# Edits to a minibinder against a class II aldolase/adducin domain protein

The target was the class II aldolase/adducin N-terminal domain-containing protein from a Chloroflexota bacterium.

Target sequence: MLIREQPATELTVATRILARAGALAPEGRITLRLHDVLYVAGRGVSSHTMTPYDIVSILLADGTPLFGVPPDDVDEYVAAHRDARGAESVGRGSDGVIVAALSLRACATALVARRRGEPGPDAASLERVWEELVADARISGALIGAFPNDP

Starting binder sequence: SLLDEAEKDLSPNQKAVREFLDVFYDSLAEFSKENGISYKLAGKITQNFFLGFEKDKEKTIEKLAKELAKEVSKEMIREVLDFFLSAEDKALNQ

Here is the predicted structure of the unmutated complex.
């Protein structure tokens, strides 16, 4: 896997985990911010069947699409990232509320916990909780077809 | 810093990707100014290669030359992609 494919891989896994958990609003997204560029699943992309090739990118400074067609609610994610300048990820929970976190893994695990009515993991447990979600997604088949170019 | 704290739980691969992209985007604005191309247009070129299905540099250049014919020369597209690939190569050899 090329180094530039790693962020796309991470965002795809997180999105599939959230879809399996029912943790996203209808047409809701989780984002990944790298420097001044925002990555998110494009318009009309199902969170259950998303692949890395469905990811679009937006310039945060003015919301300009750099690649692909942004989701209908892209302005809300851009605004959330502007309001939470340290956040590397935001996501629209199943209740419509946008959650922001310092990392993609922290955002995804917080959204799952929110769906379940639970407190999110603390920093010490984050990696373990994330690995449990990934393992569950693999076992359940939620990642089937996520990486169509892998043998 | 806040960014440093956010990174302390990153895997080595995630950290390397973050460092590569930070260095690249930090320098893209200066590259764009020096070479007479808007940051937005340089960003479109690199994102098409970064996120596109086509991993072949020459095929990417031909595709973008057709799509962006009114905005940028084929030679400039090549220079932008050479800049990106040089930055990626440096990151892999760290």
């Amino acid at each position: 896997m090329l180094i530039r494919e790693q962020p796309a891989t991470e965002l795809t896994v997180a999105t599939r985990i959230l879809a399996r958990a029912g943790a996203l609003a209808p047409e809701g997204r989780i984002t990944l911010r790298l420097h001044d560029v925002l990555y998110v699943a494009g318009r009309g992309v199902s969170s259950h069947t998303m692949t890395p090739y469905d990811i679009v990118s937006i310039l945060l400074a003015d919301g300009t699409p750099l690649f692909g067609v942004p989701p209908d609610d892209v302005d809300e994610y851009v605004a959330a990232h502007r309001d939470a300048r340290g956040a590397e990820s935001v996501g629209r929970g199943s209740d419509g509320v946008i959650v922001a976190a310092l990392s993609l893994r922290a955002c995804a695990t917080a959204l799952v916990a929110r769906r379940r009515g639970e407190p999110g993991p603390d920093a010490a447990s984050l990696e373990r909780v994330w690995e449990e979600l990934v393992a569950d997604a693999r076992i359940s088949g939620a990642l089937i077809g996520a990486f169509p170019n892998d043998p | 810093s806040l960014l440093d704290e956010a990174e302390k739980d990153l895997s080595p691969n995630q950290k390397a990707v973050r460092e590569f992209l930070d260095v690249f985007y930090d320098s893209l604005a200066e590259f764009s100014k020096e070479n007479g191309i808007s940051y937005k247009l340089a960003g479109k070129i690199t994102q098409n290669f970064f996120l596109g299905f086509e991993k072949d540099k020459e095929k990417t250049i031909e595709k973008l030359a057709k799509e962006l014919a009114k905005e940028v020369s084929k030679e400039m597209i090549r220079e932008v992609l050479d800049f990106f690939l040089s930055a990626e190569d440096k990151a892999l050899n760290q």

All structures and binding changes described here were computed, not measured.

## Step 1: p.Gln47Trp

Gln47, in binder helix 3, became tryptophan. Its contacts were unknown because the starting design could not be placed reliably on the target. With this edit, predicted affinity fell, and the start remained the running best. The variant also lacked a reliable pose, so no contacts explained the loss.

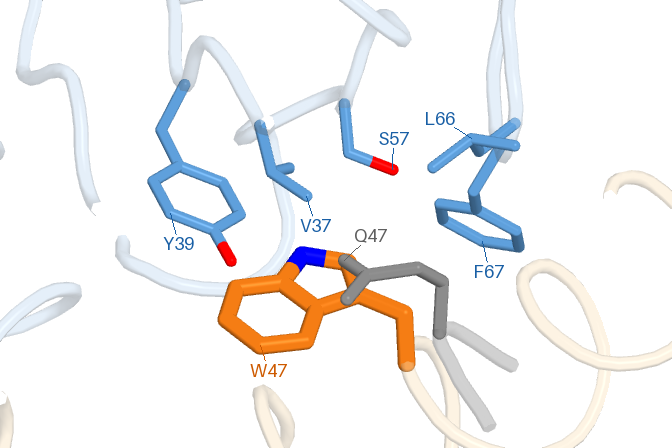
Binder p.Gln47Trp (old side chain gray, new orange) with target Val37, Tyr39, Ser57, Leu66 and Phe67 (blue). Dashes in these pictures mark polar contacts in a single prediction; the discussion ignores those that don't recur across predictions.

## Step 2: p.Tyr39His

Histidine replaced the binder's Tyr39, a helix 3 residue with no assignable partners. In this variant, the modelled hold on the target was weaker, and the edit was dropped. Placement remained uncertain, leaving the cause open.

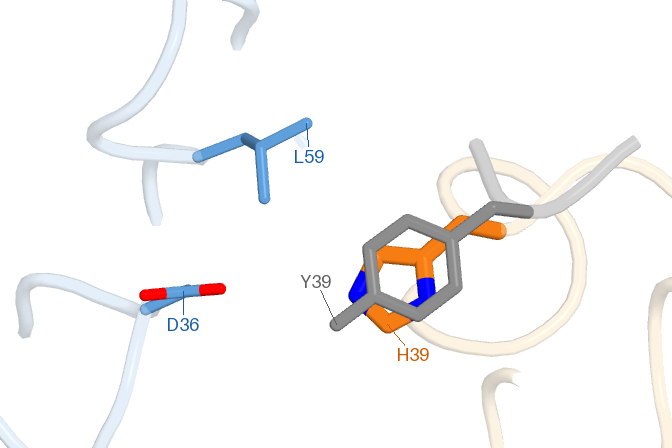
Binder p.Tyr39His with target Asp36 and Leu59.

## Step 3: p.Leu51Glu

Leu51 in binder helix 3, its contacts likewise unknown, became glutamate. The edit impaired predicted binding and was not kept. No dependable pose emerged, although the cost of burying a charge was one possible reason.

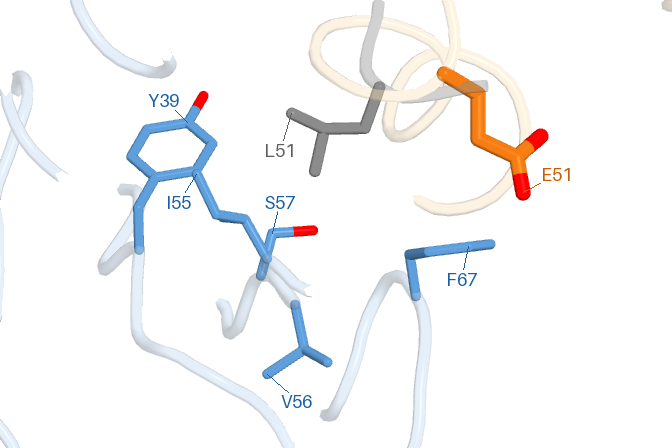
Binder p.Leu51Glu with target Tyr39, Ile55, Val56, Ser57 and Phe67.

## Step 4: p.Leu85Phe

Phenylalanine replaced Leu85 in binder helix 5, another residue without defined contacts. Once edited, the binder was expected to grip more loosely than the running best, which remained the start. The ring's partners could not be assigned, so the loss went unexplained.

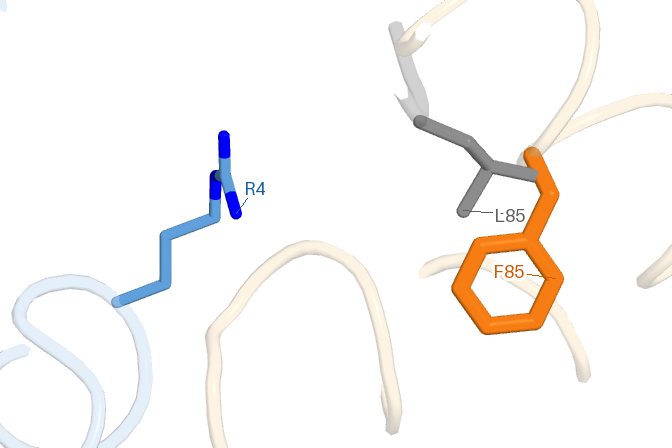
Binder p.Leu85Phe with target Arg4.

## Step 5: p.Leu21Tyr

Tyrosine replaced Leu21 in binder helix 2, whose contacts were also undefined. The variant was predicted to perform far better than the running best and took its place.

The binder now had a defined pose, in which Tyr21 lay against target Arg4, Pro7 and Leu34 and hydrogen-bonded to the Arg4 backbone. A broad ring with a polar tip probably anchored helix 2 in a way that leucine could not.

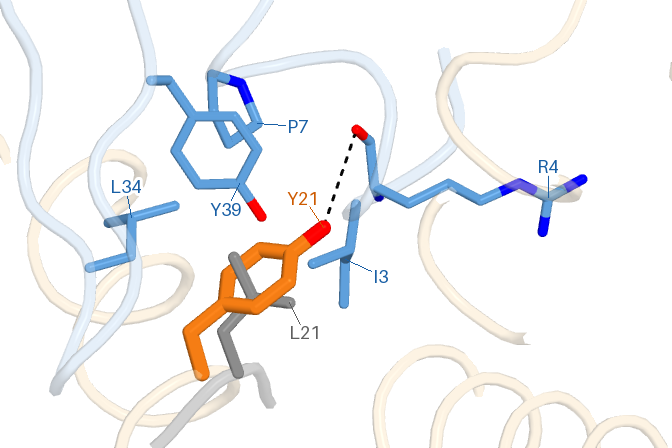
Binder p.Leu21Tyr with target Ile3, Arg4, Pro7, Leu34 and Tyr39.

## Step 6: p.Lys44Asp

Lys44 in binder helix 3, which rested against target Leu66, became aspartate. The computed effect on binding was strongly unfavorable, and lysine was retained.

Asp44 only grazed target Leu66 and Phe67, and the pose shifted. Among other changes, binder Gln47 lost its hydrogen bond to target Tyr39 and traded packing against Ser57 for Phe67. Aspartate was probably too short and polar to replace the hydrocarbon stem of lysine.

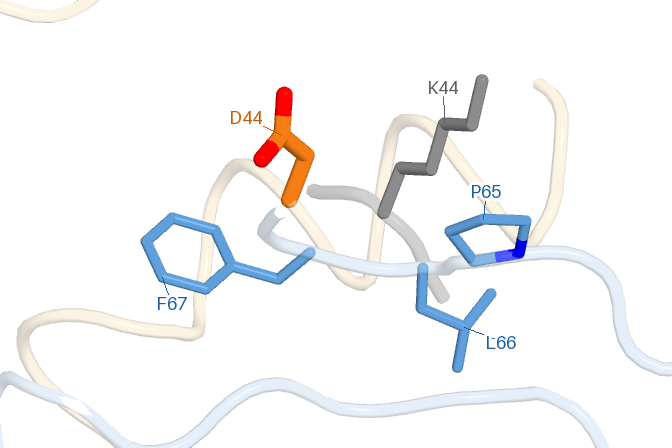
Binder p.Lys44Asp with target Pro65, Leu66 and Phe67.

## Step 7: p.Lys44Met

The same binder lysine, lying against target Leu66, became methionine. With this edit, predicted affinity roughly held, and the running best was unchanged.

Met44 preserved the Leu66 contact, although binder Lys40 lost its salt bridge to target Asp62. This suggested that a long, flexible side chain mattered more at position 44 than a positive charge.

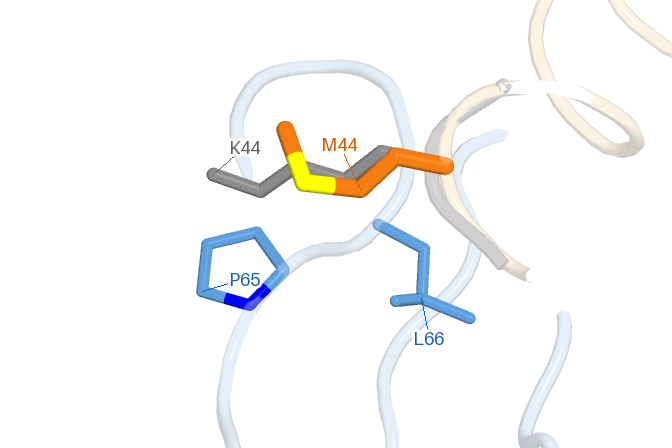
Binder p.Lys44Met with target Pro65 and Leu66.

## Step 8: p.Glu88Trp

Glu88 in binder helix 5, which formed a salt bridge with target Arg4, became tryptophan. The variant's modelled hold was far weaker, and it was set aside.

The binder could no longer be placed reliably. Removing the charge that paired with Arg4 was a likely cause, though the bulk of the indole may have contributed.

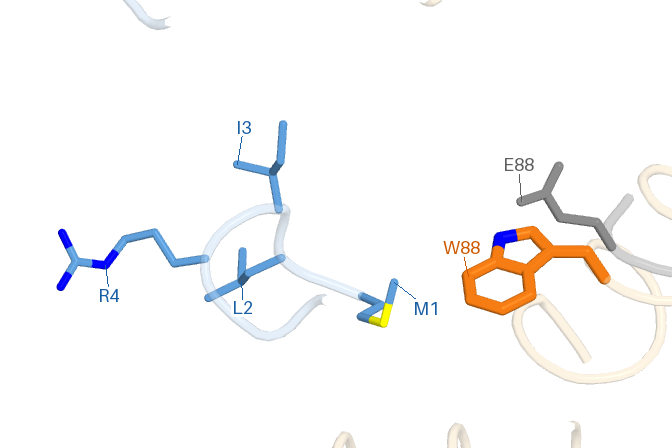
Binder p.Glu88Trp with target Met1, Leu2, Ile3 and Arg4.

## Step 9: p.Tyr21Glu

Glutamate replaced binder Tyr21, which contacted target Arg4, Pro7 and Leu34 and hydrogen-bonded to the Arg4 backbone. The edit severely impaired predicted binding, so tyrosine stayed.

The pose became uncertain, as it had been with leucine here. Neither an aliphatic nor an acidic side chain appeared able to stand in for the phenol ring.

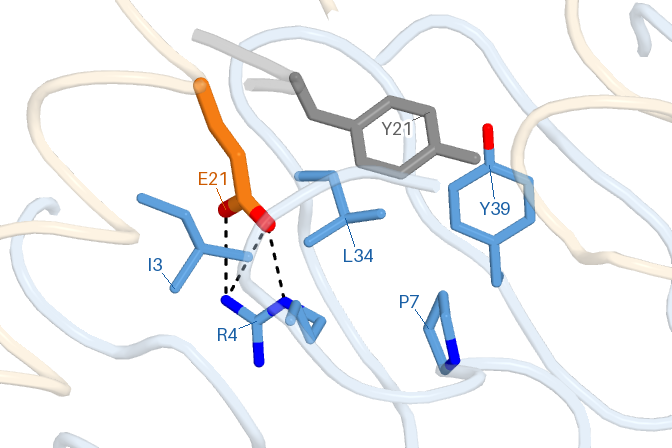
Binder p.Tyr21Glu with target Ile3, Arg4, Pro7, Leu34 and Tyr39.

## Step 10: p.Leu85His

Leu85 in binder helix 5, in marginal contact with target Arg4, became histidine. Once edited, the binder was expected to grip far more loosely than the running best, and leucine was kept.

No trustworthy pose remained, and so small a contact hardly explained the loss. Since phenylalanine had also fared worse, leucine may have supported the binder's own fold in a space ill suited to rings.

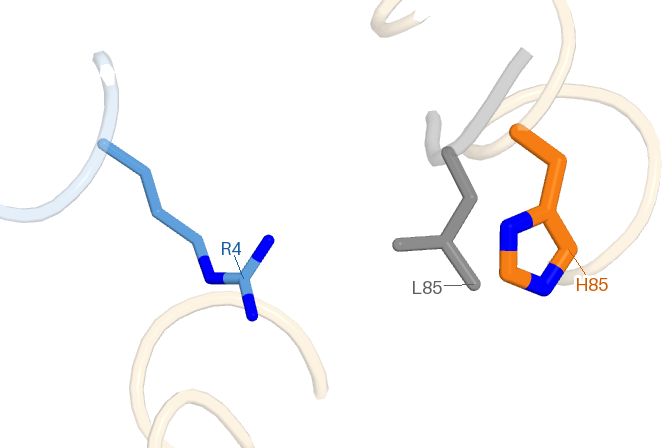
Binder p.Leu85His, laid onto the earlier design's pose, with target Arg4.

## Step 11: p.Lys44Trp

Tryptophan replaced binder Lys44, the helix 3 neighbor of target Leu66. The variant was predicted to perform worse than the running best and was dropped.

Trp44 leaned on target Phe67 instead, and the pose moved. Binder Lys40 gained contact with target Leu66 but lost its salt bridge to Asp62, while binder Gln47 and Leu51 lost packing against target Ser57 and Phe67, respectively. The site seemed to suit slender lysine or methionine better than a bulky ring or a short acid.

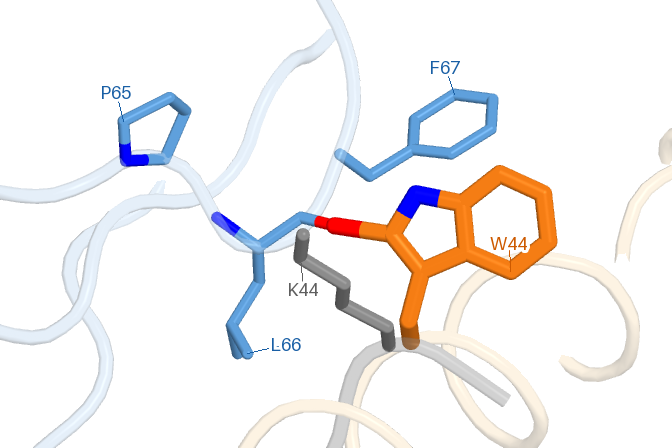
Binder p.Lys44Trp with target Pro65, Leu66 and Phe67.

## Step 12: p.Gly43Ala

Gly43 in binder helix 3, which made no consistent target contact, became alanine. The computed effect on binding was favorable, and the edit joined p.Leu21Tyr in the running best.

The new methyl group met target Leu66. Elsewhere, binder Gln14 gained packing against target Glu10 and a hydrogen bond to Arg105, and binder Phe53 reached target Glu5, while binder Val17 left target Ile3. Alanine probably filled a small gap and may also have steadied the helix.

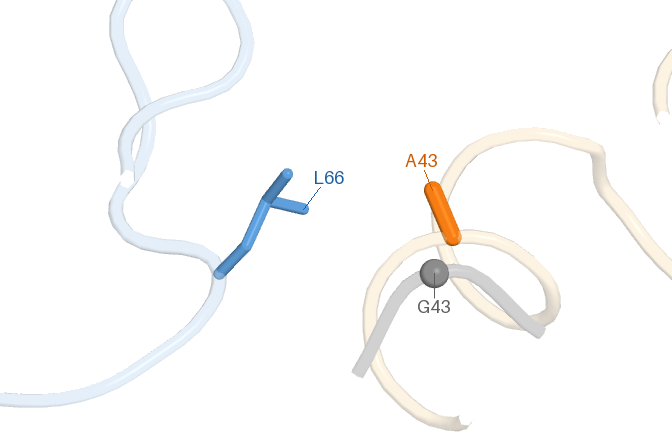
Binder p.Gly43Ala with target Leu66.

## Step 13: p.Lys55Asp

Lys55, a binder loop residue that brushed target Arg4 and Glu5, became aspartate. With this edit, predicted affinity stayed about level, and it was not carried forward.

Asp55 formed a salt bridge with target Arg4, but binder Phe84 lost its packing against that arginine. Binder Tyr21 replaced Tyr25 in hydrogen-bonding to target Tyr39, and binder Val17 regained target Ile3. The gains and losses plausibly cancelled.

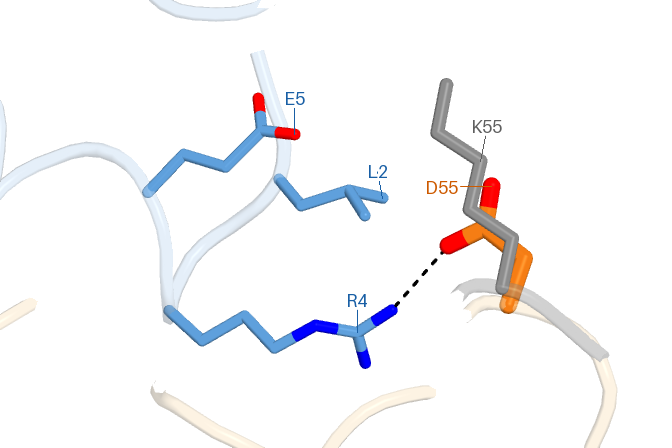
Binder p.Lys55Asp with target Leu2, Arg4 and Glu5.

## Step 14: p.Leu51Gln

Glutamine replaced Leu51 in binder helix 3, which nestled against target Tyr39, Ile55, Val56 and Phe67. The variant's modelled hold was essentially unchanged, and leucine was retained.

Gln51 kept only Ile55 and Phe67, and binder Tyr21 lost target Pro7. New contacts from binder Phe50 to target Tyr39 and from binder Val17 to target Ile3 may have compensated. The site apparently tolerated a neutral amide better than a charge, although glutamate had been tested in a different background.

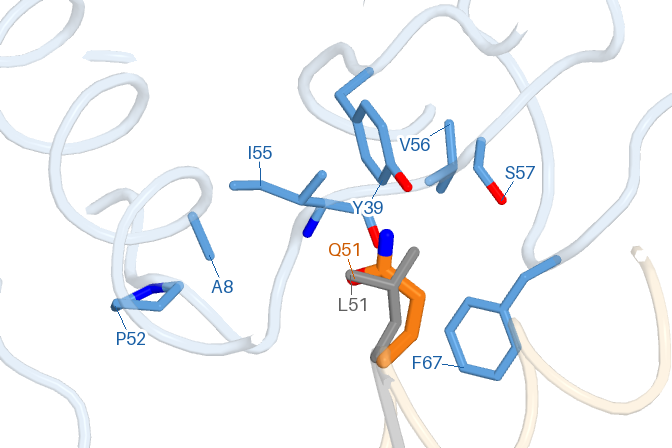
Binder p.Leu51Gln with target residues including Tyr39, Ile55, Val56 and Phe67.

## Step 15: p.Phe50Ile

Phe50 in binder helix 3, which lay against target Arg4, became isoleucine. The edit greatly improved predicted binding and entered the running best.

Ile50 still contacted Arg4. Binder Arg18, Gln47 and Leu51 gained packing against target Glu88, Val37 and Ser57, respectively, while hydrogen bonds from binder Gln14 and Tyr25 to target Arg105 and Tyr39 disappeared. The smaller side chain may have let helix 3 settle more closely, but the contacts did not fully explain the size of the gain.

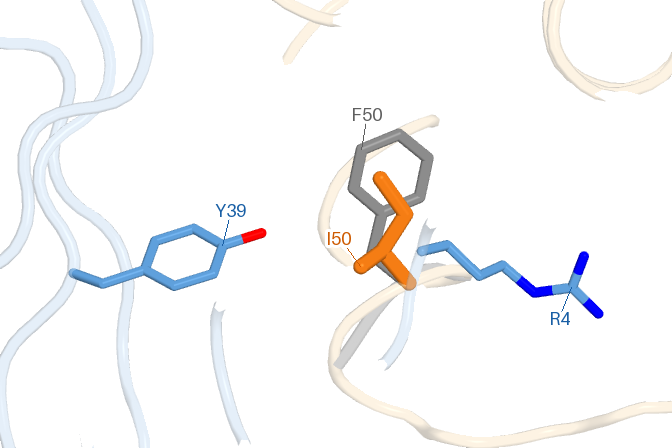
Binder p.Phe50Ile with target Arg4 and Tyr39.

## Step 16: p.Asn48Tyr

Tyrosine replaced Asn48 in binder helix 3, which hydrogen-bonded to the backbone of target Leu66 and touched Phe67. Once edited, the binder was expected to grip far more loosely than the running best, and asparagine was kept.

Tyr48 retained the Phe67 contact but not the backbone bond. Despite some new contacts elsewhere, binder Gln14 and Arg18 also lost their links to target Glu10. The compact amide probably supplied a hydrogen-bonding geometry that the longer tyrosine could not reproduce.

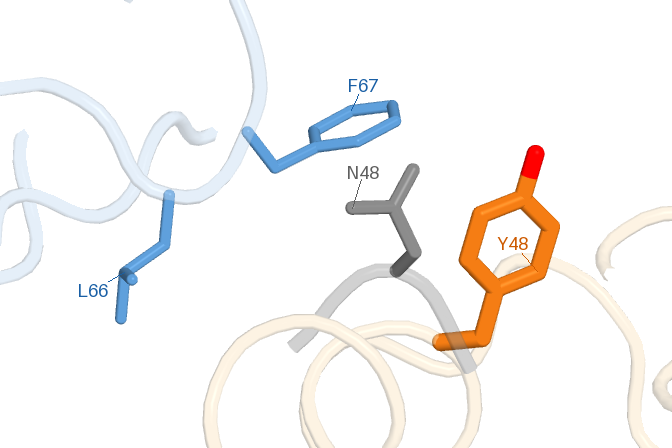
Binder p.Asn48Tyr with target Leu66 and Phe67.

## Combined edits: p.Leu21Tyr/p.Gly43Ala/p.Phe50Ile

The overall best design carried these three edits and was predicted to bind far better than the start, with a confidently modelled interface.

Final binder sequence: SLLDEAEKDLSPNQKAVREFYDVFYDSLAEFSKENGISYKLAAKITQNFILGFEKDKEKTIEKLAKELAKEVSKEMIREVLDFFLSAEDKALNQ

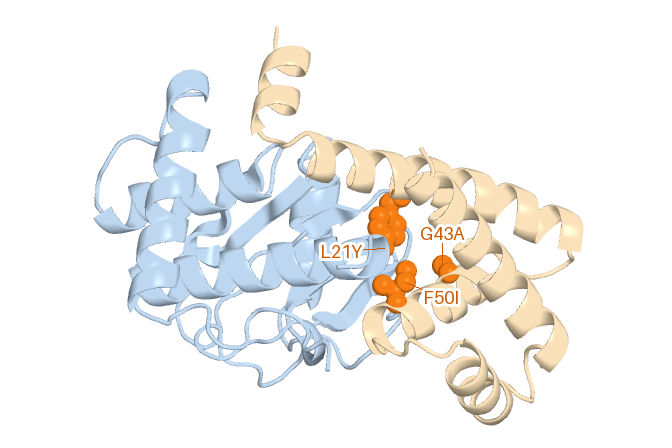
The final complex, with the target pale blue, the binder pale orange and side chains differing from the start as orange spheres.

## What the predictions favored

On binder helix 2, the predictions favored tyrosine at position 21. In the final model its ring still lay against target Pro7 and Leu34, although its contacts with Arg4 were gone. That target arginine was surrounded by binder Phe49, Ile50 and Phe84 and paired with binder Glu88. Here the models preferred isoleucine to phenylalanine at position 50, and an acid at 88.

Binder helix 3 covered a largely hydrophobic target surface that included Tyr39, Ile55, Leu66 and Phe67. The favored binder residues were alanine at 43, a long, flexible side chain at 44, and uncharged leucine or glutamine at 51. Amides supplied hydrogen bonds, from binder Gln47 to target Tyr39 and Ser57 and from binder Asn48 to the target Leu66 backbone.

The predictions argued against acids at binder positions 21, 44 and 51, and against rings at 44, 47, 48, 85 and 88. They also disfavored histidine in place of binder Tyr39, which bonded to target Asp36 in the final model. The cautions for positions 39, 47 and 51 were less secure, since they came from edits to a design without a reliable pose.